Target, a stress-response A/B barrel domain-containing protein from Burkholderiales: MIKHIVMWNIRGETADKKRVSALFVKSRFETLIGVIPGLTSLEVGLDTSGVDYACDVVLYTEFADQQALENYATHPEHLRVKQEIGDLRISRYQVDYPWDVAETVERAI
Starting nanobody, numbered sequentially along the chain: QVQLQESGGGLVQAGGSLRLSCAASGSISSGAFLGWYRQAPGKQREFVAISYLGVGVYAGSVKGRFTISRDNAKNTVYLQMNSLEPEDTAVYYCNVLQGTASYWGQGTQVTVSA

Computed backbone of the complex, before any changes:
């Protein structure tokens, strides 16, 4: 299993415009649930900390394997969502890492 | 199902104004995103404006010239386009995003002549 975690800052000159834009990004990515093969989990979170170094939005995704993640990157539905969001995302930070469910279960016991 | 039909497009000279309408058939929730997009020949569809709970957000290229609005009684979304430029020439599409369901109209052509 691969965890793919992306954080963005969101364009907006006022707090309410940034929040609407962040909610819009969330809603567009949620259209991918159940649509992309091998995308096994998708969650979008909005920052509530308000600290100076916080990003505005996080996309948390899980993929069955590395191939599923690579297929997602070029999937027509993913590309459509990116186009629909336009220039609302103004910076991007990313961490990808493997997570073995079988190893996780062993550690929990 | 929600069906969307755009109208109000046409040919206009630079500096002119147009108002696009998007009539919706079916129920649109208060938590829906309302939007306008456009596609010029040979280009990808691009974001123009969205509205959520009366708050409008605009692409940088149209900010201050375009205004998105809604008439709940008529179940209609509007795009007021002022100070039109030839670069605004495109097919304009209405969009409603309601939960994970996204609905698109068929588009209306706007042509801005120099």
């Amino acid at each position: 299993m691969i965890k793919h975690i992306v954080m963005w800052n969101i364009r907006g000159e006022t707090a309410d415009k940034k929040r609407v834009s962040a909610l819009f990004v969330k809603s567009r990515f949620e259209t991918l649930i159940g649509v992309i093969p091998g995308l096994t989990s998708l969650e979008v979170g909005l920052d509530t900390s308000g600290v100076d170094y916080a990003c505005d939005v996080v996309l948390y995704t899980e993929f069955a394997d590395q191939q599923a993640l690579e297929n997602y990157a070029t999937h027509p539905e993913h590309l459509r969502v990116k186009q629909e969001i336009g220039d609302l995302r103004i910076s991007r930070y990313q961490v990808d890492y493997p997570w073995d469910v079988a190893e996780t279960v062993e550690r929990a016991i | 199902q929600v069906q969307l039909q755009e109208s109000g497009g046409g040919l206009v000279q630079a500096g002119g104004s147009l108002r696009l309408s998007c009539a919706a058939s079916g129920s649109i929730s208060s938590g829906a995103f309302l939007g306008w997009y456009r596609q010029a020949p040979g280009k990808q569809r691009e974001f123009v404006a969205i509205s959520y709970l009366g708050v409008g957000v605009y692409a940088g290229s149209v900010k201050g010239r375009f205004t998105i609005s809604r008439d709940n009684a008529k179940n209609t979304v509007y795009l007021q386009m002022n100070s039109l430029e030839p670069e605004d020439t495109a097919v304009y599409y209405c969009n409603v995003l309601q939960g994970t369901a996204s609905y698109w109209g068929q588009g209306t052509q706007v042509t801005v002549s120099a």

All structures and effects described here are computed by a structure prediction model, not measured, and real binding may differ.

## Trial 1: Leu97→Glu

Position 97 lies in the binder's CDR3 loop. What happens when its nonpolar leucine becomes a negatively charged glutamate?

Prediction: the modelled interface deteriorates greatly, and the starting design remains the working design. Leu97 rests against Ser27 and Arg28 of the target. The model cannot place Glu97 reliably, so no replacement contacts can be read. An opposite charge on Arg28 might seem inviting, but it does not rescue this variant; losing the nonpolar side chain is a likely part of the cost.

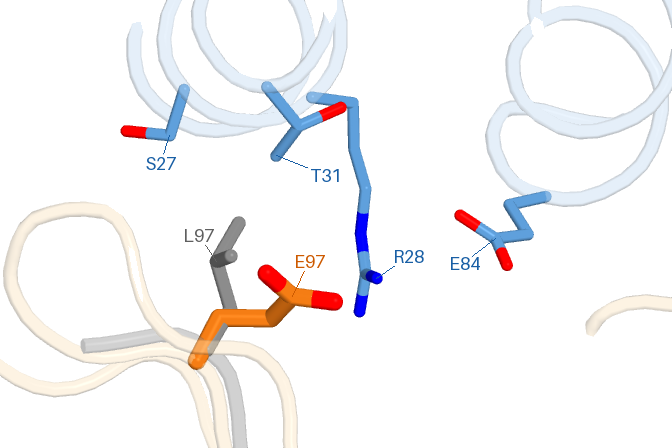
Leu97→Glu laid onto the earlier design's pose, with the old side chain in gray, the new one in orange and target residues Ser27, Arg28, Thr31 and Glu84 in blue. Each close-up shows one of several predicted models, with close polar atoms joined by dashes; a bond that most other predictions lack is treated as absent in the text.

## Trial 2: Val55→Phe

Val55 belongs to CDR2. Does a larger, aromatic side chain suit this position?

Prediction: the edit is expected to reduce affinity, and the working design stays unchanged. Val55 contacts the target's Asp16, Lys17 and Val20. Phe55 keeps Asp16 and Val20 but loses Lys17. Nearby, the binder also loses the hydrogen bond from the backbone of Gly56 to Lys17 and the contact between Val57 and Lys17. The extra bulk of phenylalanine may be what disturbs this small patch.

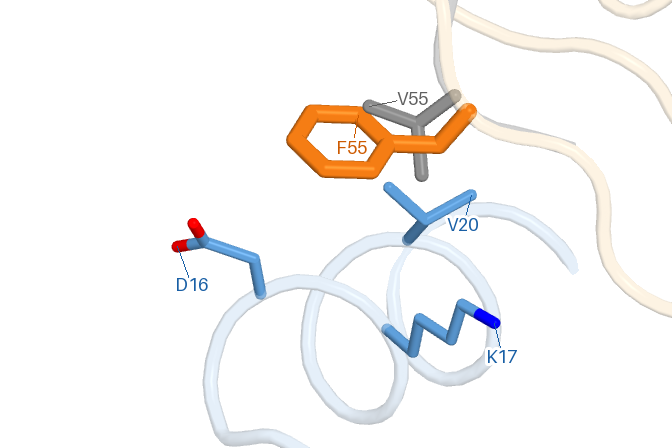
Val55→Phe beside target residues Asp16, Lys17 and Val20.

## Trial 3: Tyr58→Asp

Tyr58 is also in CDR2. What does exchanging a large aromatic residue for a small, negatively charged one do?

Prediction: predicted binding is improved, and Asp58 enters the working design. Neither Tyr58 nor Asp58 holds a steady contact with the target, so any benefit must be indirect. The backbone of Ser61 gains a hydrogen bond to the target's Asp87, while the Gly56 backbone bond to Lys17 and the salt bridge between the binder's Lys63 and the target's Glu13 disappear. This mixed exchange does not clearly explain the gain.

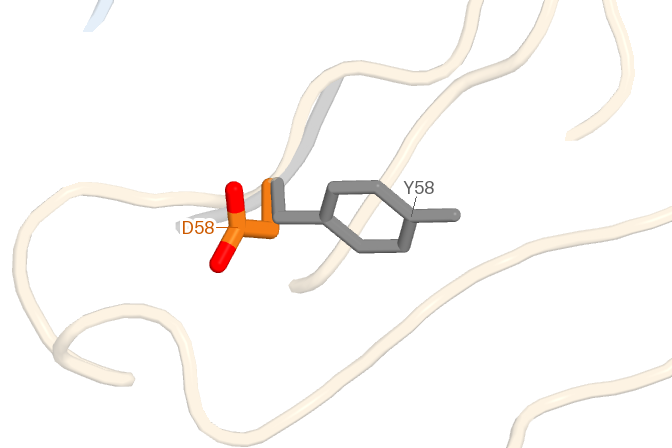
Tyr58→Asp, where no target residue lies close enough to be drawn.

## Trial 4: Val57→Lys

Val57 is a small nonpolar residue in CDR2. Can a long, positively charged side chain take its place?

Prediction: the edit is predicted to be very harmful, and it is not carried forward. Val57 sits against Lys17 and Val20 of the target. Lys57 has no dependable position in the model, so its own contacts remain unknown. One plausible reason for the loss is charge: a lysine here would arrive near the target's Lys17, which is also positive.

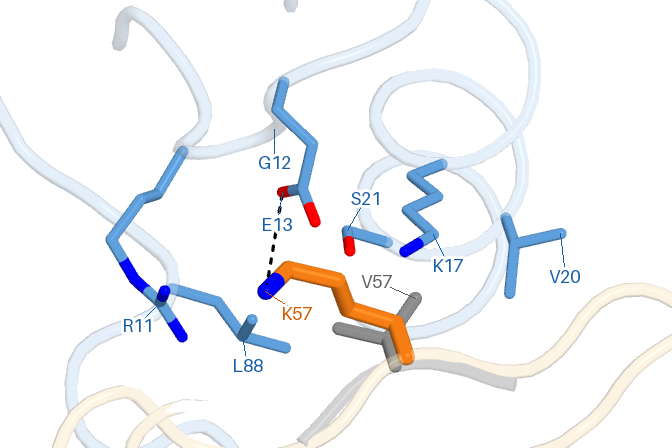
Val57→Lys in the region of target residues Arg11, Gly12, Glu13, Lys17, Val20, Ser21 and Leu88.

## Trial 5: Leu97→Glu, with Asp58 present

The working design now carries Asp58. Does that change how glutamate fares at position 97?

Prediction: a large predicted loss, so Leu97 stays. This time the model does place Glu97, but away from the partners of Leu97, Ser27 and Arg28. It forms a salt bridge with the target's Lys17 and also comes near Glu13, which carries the same negative charge. The new attraction evidently does not make up for what is lost, and the repulsion from Glu13 may add to the cost.

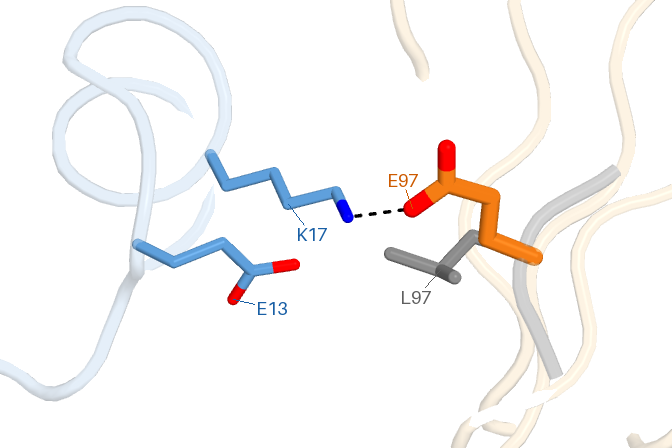
Leu97→Glu with the old binder laid onto the new pose, near target residues Glu13 and Lys17.

## Trial 6: Ile50→Thr

Ile50 is a nonpolar CDR2 residue. What follows from making it slightly smaller and more polar?

Prediction: the modelled interface improves, and Thr50 joins Asp58 in the working design. Ile50 touches the target's Phe24, and Thr50 still does. The visible difference is next door, where the binder's Phe47 now reaches Phe24 as well. Perhaps the smaller threonine leaves more room for that aromatic neighbor.

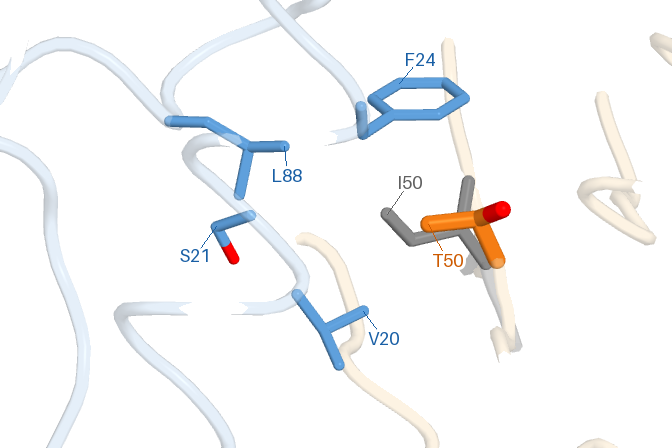
Ile50→Thr near target residues Val20, Ser21, Phe24 and Leu88.

## Trial 7: Phe33→Tyr

Phe33 sits in CDR1. Tyrosine keeps the aromatic ring and adds a hydroxyl group. Is that a safe exchange?

Prediction: predicted binding is greatly reduced, and Phe33 is kept. The listed contacts would suggest otherwise. Phe33 lies against Leu23, Phe24 and Ser27 of the target; Tyr33 retains all three and its side chain adds a hydrogen bond to the backbone of Leu23. The contacts therefore do not explain the loss, though placing a polar group in a largely nonpolar setting may carry a cost.

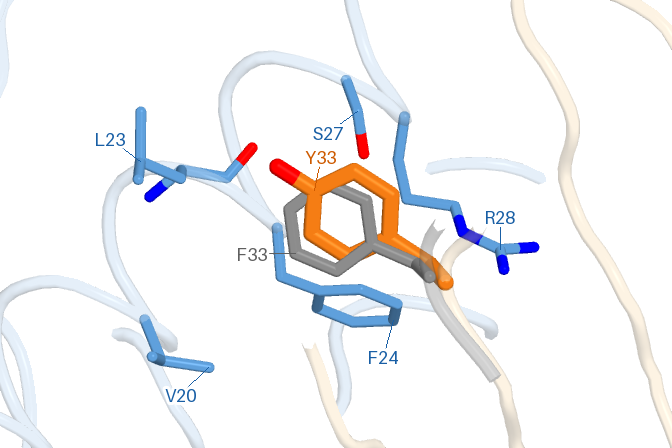
Phe33→Tyr facing target residues Val20, Leu23, Phe24, Ser27 and Arg28.

## Trial 8: Phe33→Thr

What if position 33 gives up its aromatic ring for a small polar side chain?

Prediction: the edit is expected to reduce affinity strongly, and the working design does not change. Where Phe33 meets Leu23, Phe24 and Ser27, Thr33 has only slight contact with Phe24 and Ser27 and none listed with Leu23. The simplest inference is that threonine is too small to cover the nonpolar surface that phenylalanine covers.

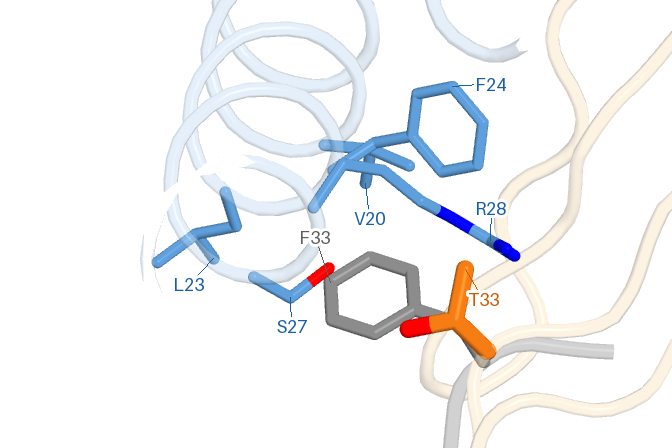
Phe33→Thr facing target residues Val20, Leu23, Phe24, Ser27 and Arg28.

## Trial 9: Leu97→Glu, with Asp58 and Thr50 present

The working design now has two edits. Is glutamate at position 97 any better tolerated beside them?

Prediction: it is predicted to be very harmful here too, and Leu97 remains. The leucine still touches Ser27 and Arg28, whereas Glu97 again lacks a trustworthy placement. The contacts cannot show exactly what fails, but exchanging a nonpolar side chain for a charged one remains a reasonable suspect.

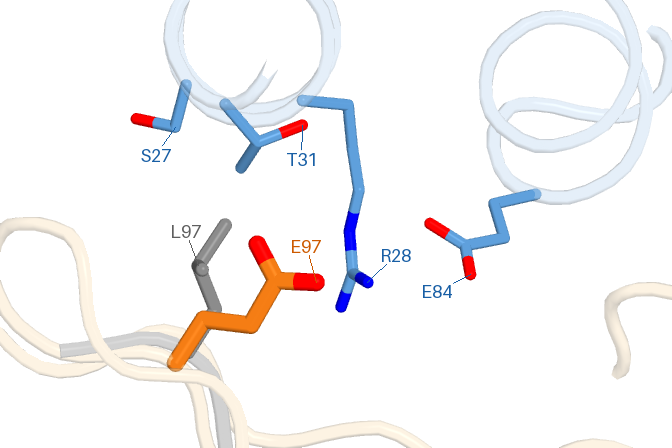
Leu97→Glu laid onto the earlier design's pose, near target residues Ser27, Arg28, Thr31 and Glu84.

## Trial 10: Tyr52→Arg

Tyr52 is an aromatic residue in CDR2. Can a long, positively charged arginine do its work?

Prediction: the modelled interface becomes far worse, and Tyr52 stays. Tyr52 contacts the target's Val20 and Leu23. Arg52 instead touches Phe24 and Leu88, and its side chain hydrogen-bonds to the backbone of Glu84. These contacts belong to a different overall pose, so they are not simple additions to the old interface. Arginine's charge probably suits the nonpolar pair Val20 and Leu23 poorly.

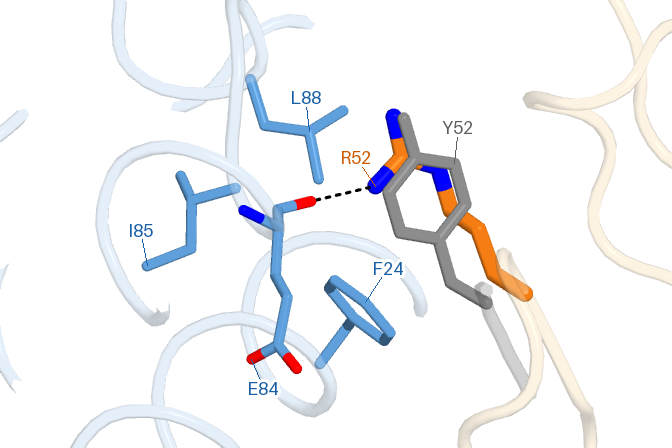
Tyr52→Arg with the old binder laid onto the new pose, near target residues Phe24, Glu84, Ile85 and Leu88.

## Trial 11: Leu97→Phe

Position 97 returns, now with an edit that stays nonpolar but adds an aromatic ring. How does phenylalanine compare with leucine?

Prediction: a large predicted gain, and Phe97 enters the working design. Leu97 touches Ser27 and Arg28; Phe97 gives up Ser27, keeps Arg28 and reaches Phe24 and Glu84. Elsewhere, the binder's Phe47 gains Ile85 and Gly86, and the backbone of Gly99 hydrogen-bonds to Arg28. Lost are Asn95's hydrogen bond to Arg28 and Gln44's contact with Gln83. The larger aromatic side chain probably helps by covering more of the target.

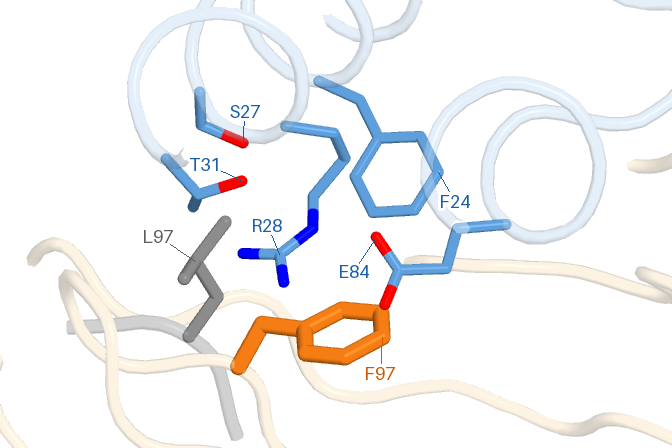
Leu97→Phe near target residues Phe24, Ser27, Arg28, Thr31 and Glu84.

## Trial 12: Thr50→Trp

Thr50 now touches Phe24. Would a much larger aromatic side chain serve better here?

Prediction: predicted affinity falls sharply, and Thr50 is retained. Trp50 makes more contacts of its own, reaching Val20 and Ser21 as well as Phe24. Its neighbors pay for them: Phe33 loses Ser27, and Phe47 loses both Phe24 and Ile85. Tryptophan is probably too bulky to share this space.

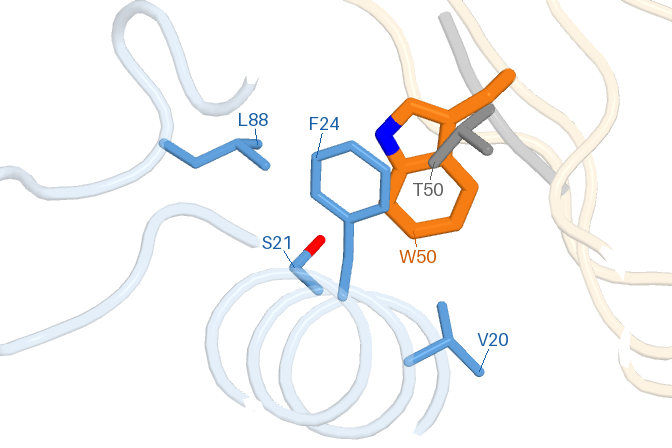
Thr50→Trp near target residues Val20, Ser21, Phe24 and Leu88.

## Trial 13: Phe33→Val

Valine is nonpolar like phenylalanine, but smaller and without a ring. Is nonpolar character enough at position 33?

Prediction: the edit is predicted to be strongly harmful, so Phe33 stays. Phe33 covers Leu23, Phe24 and Ser27, while Val33 cannot be positioned with confidence. Its contacts are therefore unknown, but the loss of size and of the aromatic ring is a likely contributor.

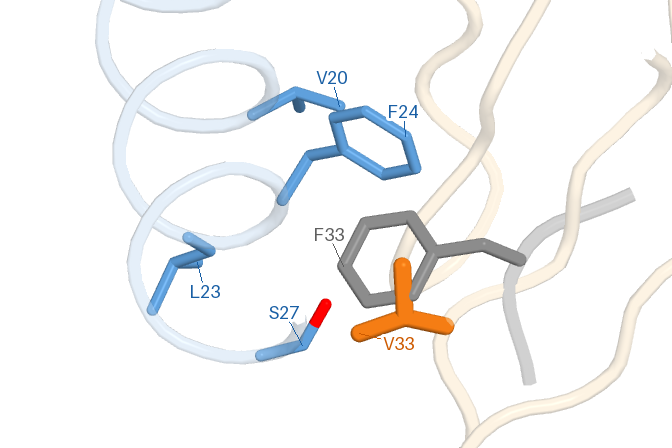
Phe33→Val near target residues Val20, Leu23, Phe24 and Ser27.

## Trial 14: Phe33→Lys

Lysine is long but positively charged. Can length stand in for an aromatic ring at position 33?

Prediction: a large predicted loss, and the working design is unchanged. The model gives no reliable location for Lys33, so nothing visible replaces Phe33's contacts with Leu23, Phe24 and Ser27. A charged side chain is likely a poor match for the nonpolar Leu23 and Phe24.

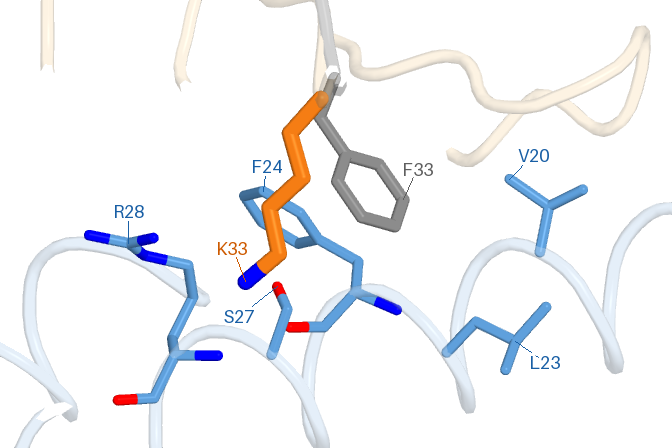
Phe33→Lys laid onto the earlier design's pose, near target residues Val20, Leu23, Phe24, Ser27 and Arg28.

## Trial 15: Gly99→Arg

Gly99, in CDR3, has no side chain beyond a hydrogen. What does a large, positively charged one do here?

Prediction: the modelled interface deteriorates, and Gly99 is kept. The backbone of Gly99 hydrogen-bonds to the target's Arg28; Arg99 has no steady target contact. Phe97 shifts its contacts too, gaining Ser27 and Thr31 but losing Phe24 and Glu84. Repulsion between Arg99 and the like-charged Arg28 may contribute.

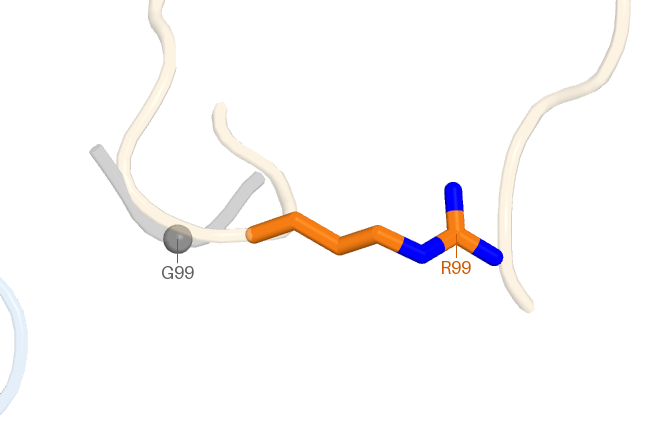
Gly99→Arg, where no target residue lies close enough to be drawn.

## Trial 16: Val55→Glu

Position 55 returns, this time with a negative charge. How does glutamate compare with valine?

Prediction: predicted binding is essentially unchanged, so the edit looks harmless but is not carried forward. Val55 contacts Asp16, Lys17 and Val20. Glu55 still touches Asp16 and Val20 and forms a salt bridge with Lys17, while the Gly56 backbone regains its hydrogen bond to Lys17. Glu55 also lies close to Asp16, which has the same charge, so attraction and repulsion may roughly cancel.

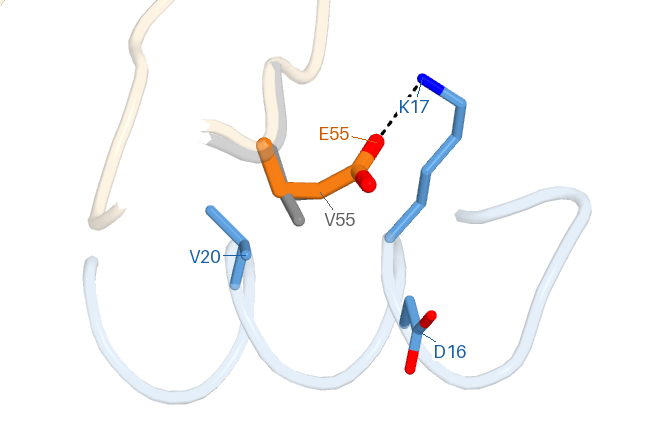
Val55→Glu near target residues Asp16, Lys17 and Val20.

## What this target wants from a binder

The best design overall carries Tyr58→Asp + Ile50→Thr + Leu97→Phe, with a large predicted gain over the start.

Final design: QVQLQESGGGLVQAGGSLRLSCAASGSISSGAFLGWYRQAPGKQREFVATSYLGVGVDAGSVKGRFTISRDNAKNTVYLQMNSLEPEDTAVYYCNVFQGTASYWGQGTQVTVSA

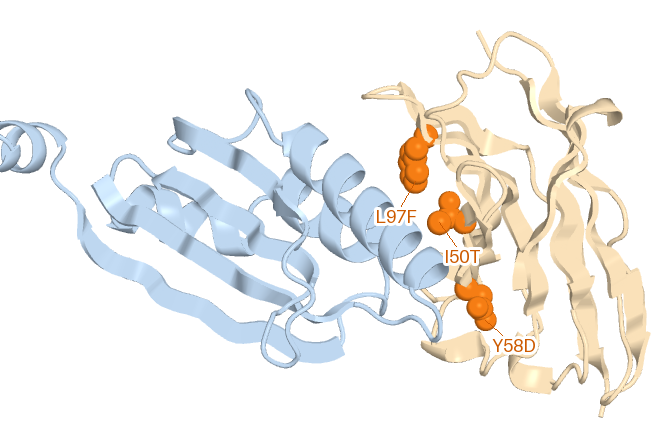
The whole final complex, with the target in pale blue, the binder in pale orange and the side chains that differ from the start as orange spheres.

The predictions favor an aromatic, nonpolar core facing the target's Leu23, Phe24 and Arg28. Position 33 wants phenylalanine: tyrosine, threonine, valine and lysine all fare far worse. Position 97 favors phenylalanine over leucine, and glutamate fails in every background tried. Tyrosine is favored over arginine at position 52, the only exchange tested there.

Around that core, size matters. Position 50 favors a small threonine, which leaves Phe47 in contact with Phe24, Ile85, Gly86 and Leu88; tryptophan costs some of those contacts. Near Lys17, position 57 is best left as valine rather than lysine. Position 55 accepts valine or glutamate about equally, but phenylalanine is less favorable. Gly99 is worth keeping for its backbone bond to Arg28.

Aspartate at position 58 is favored although it does not touch the target, and the reason remains open. Above all, the predictions advise against judging an edit by its new contacts alone: Tyr33, Arg52 and Trp50 all gain some, yet each is predicted to weaken binding greatly.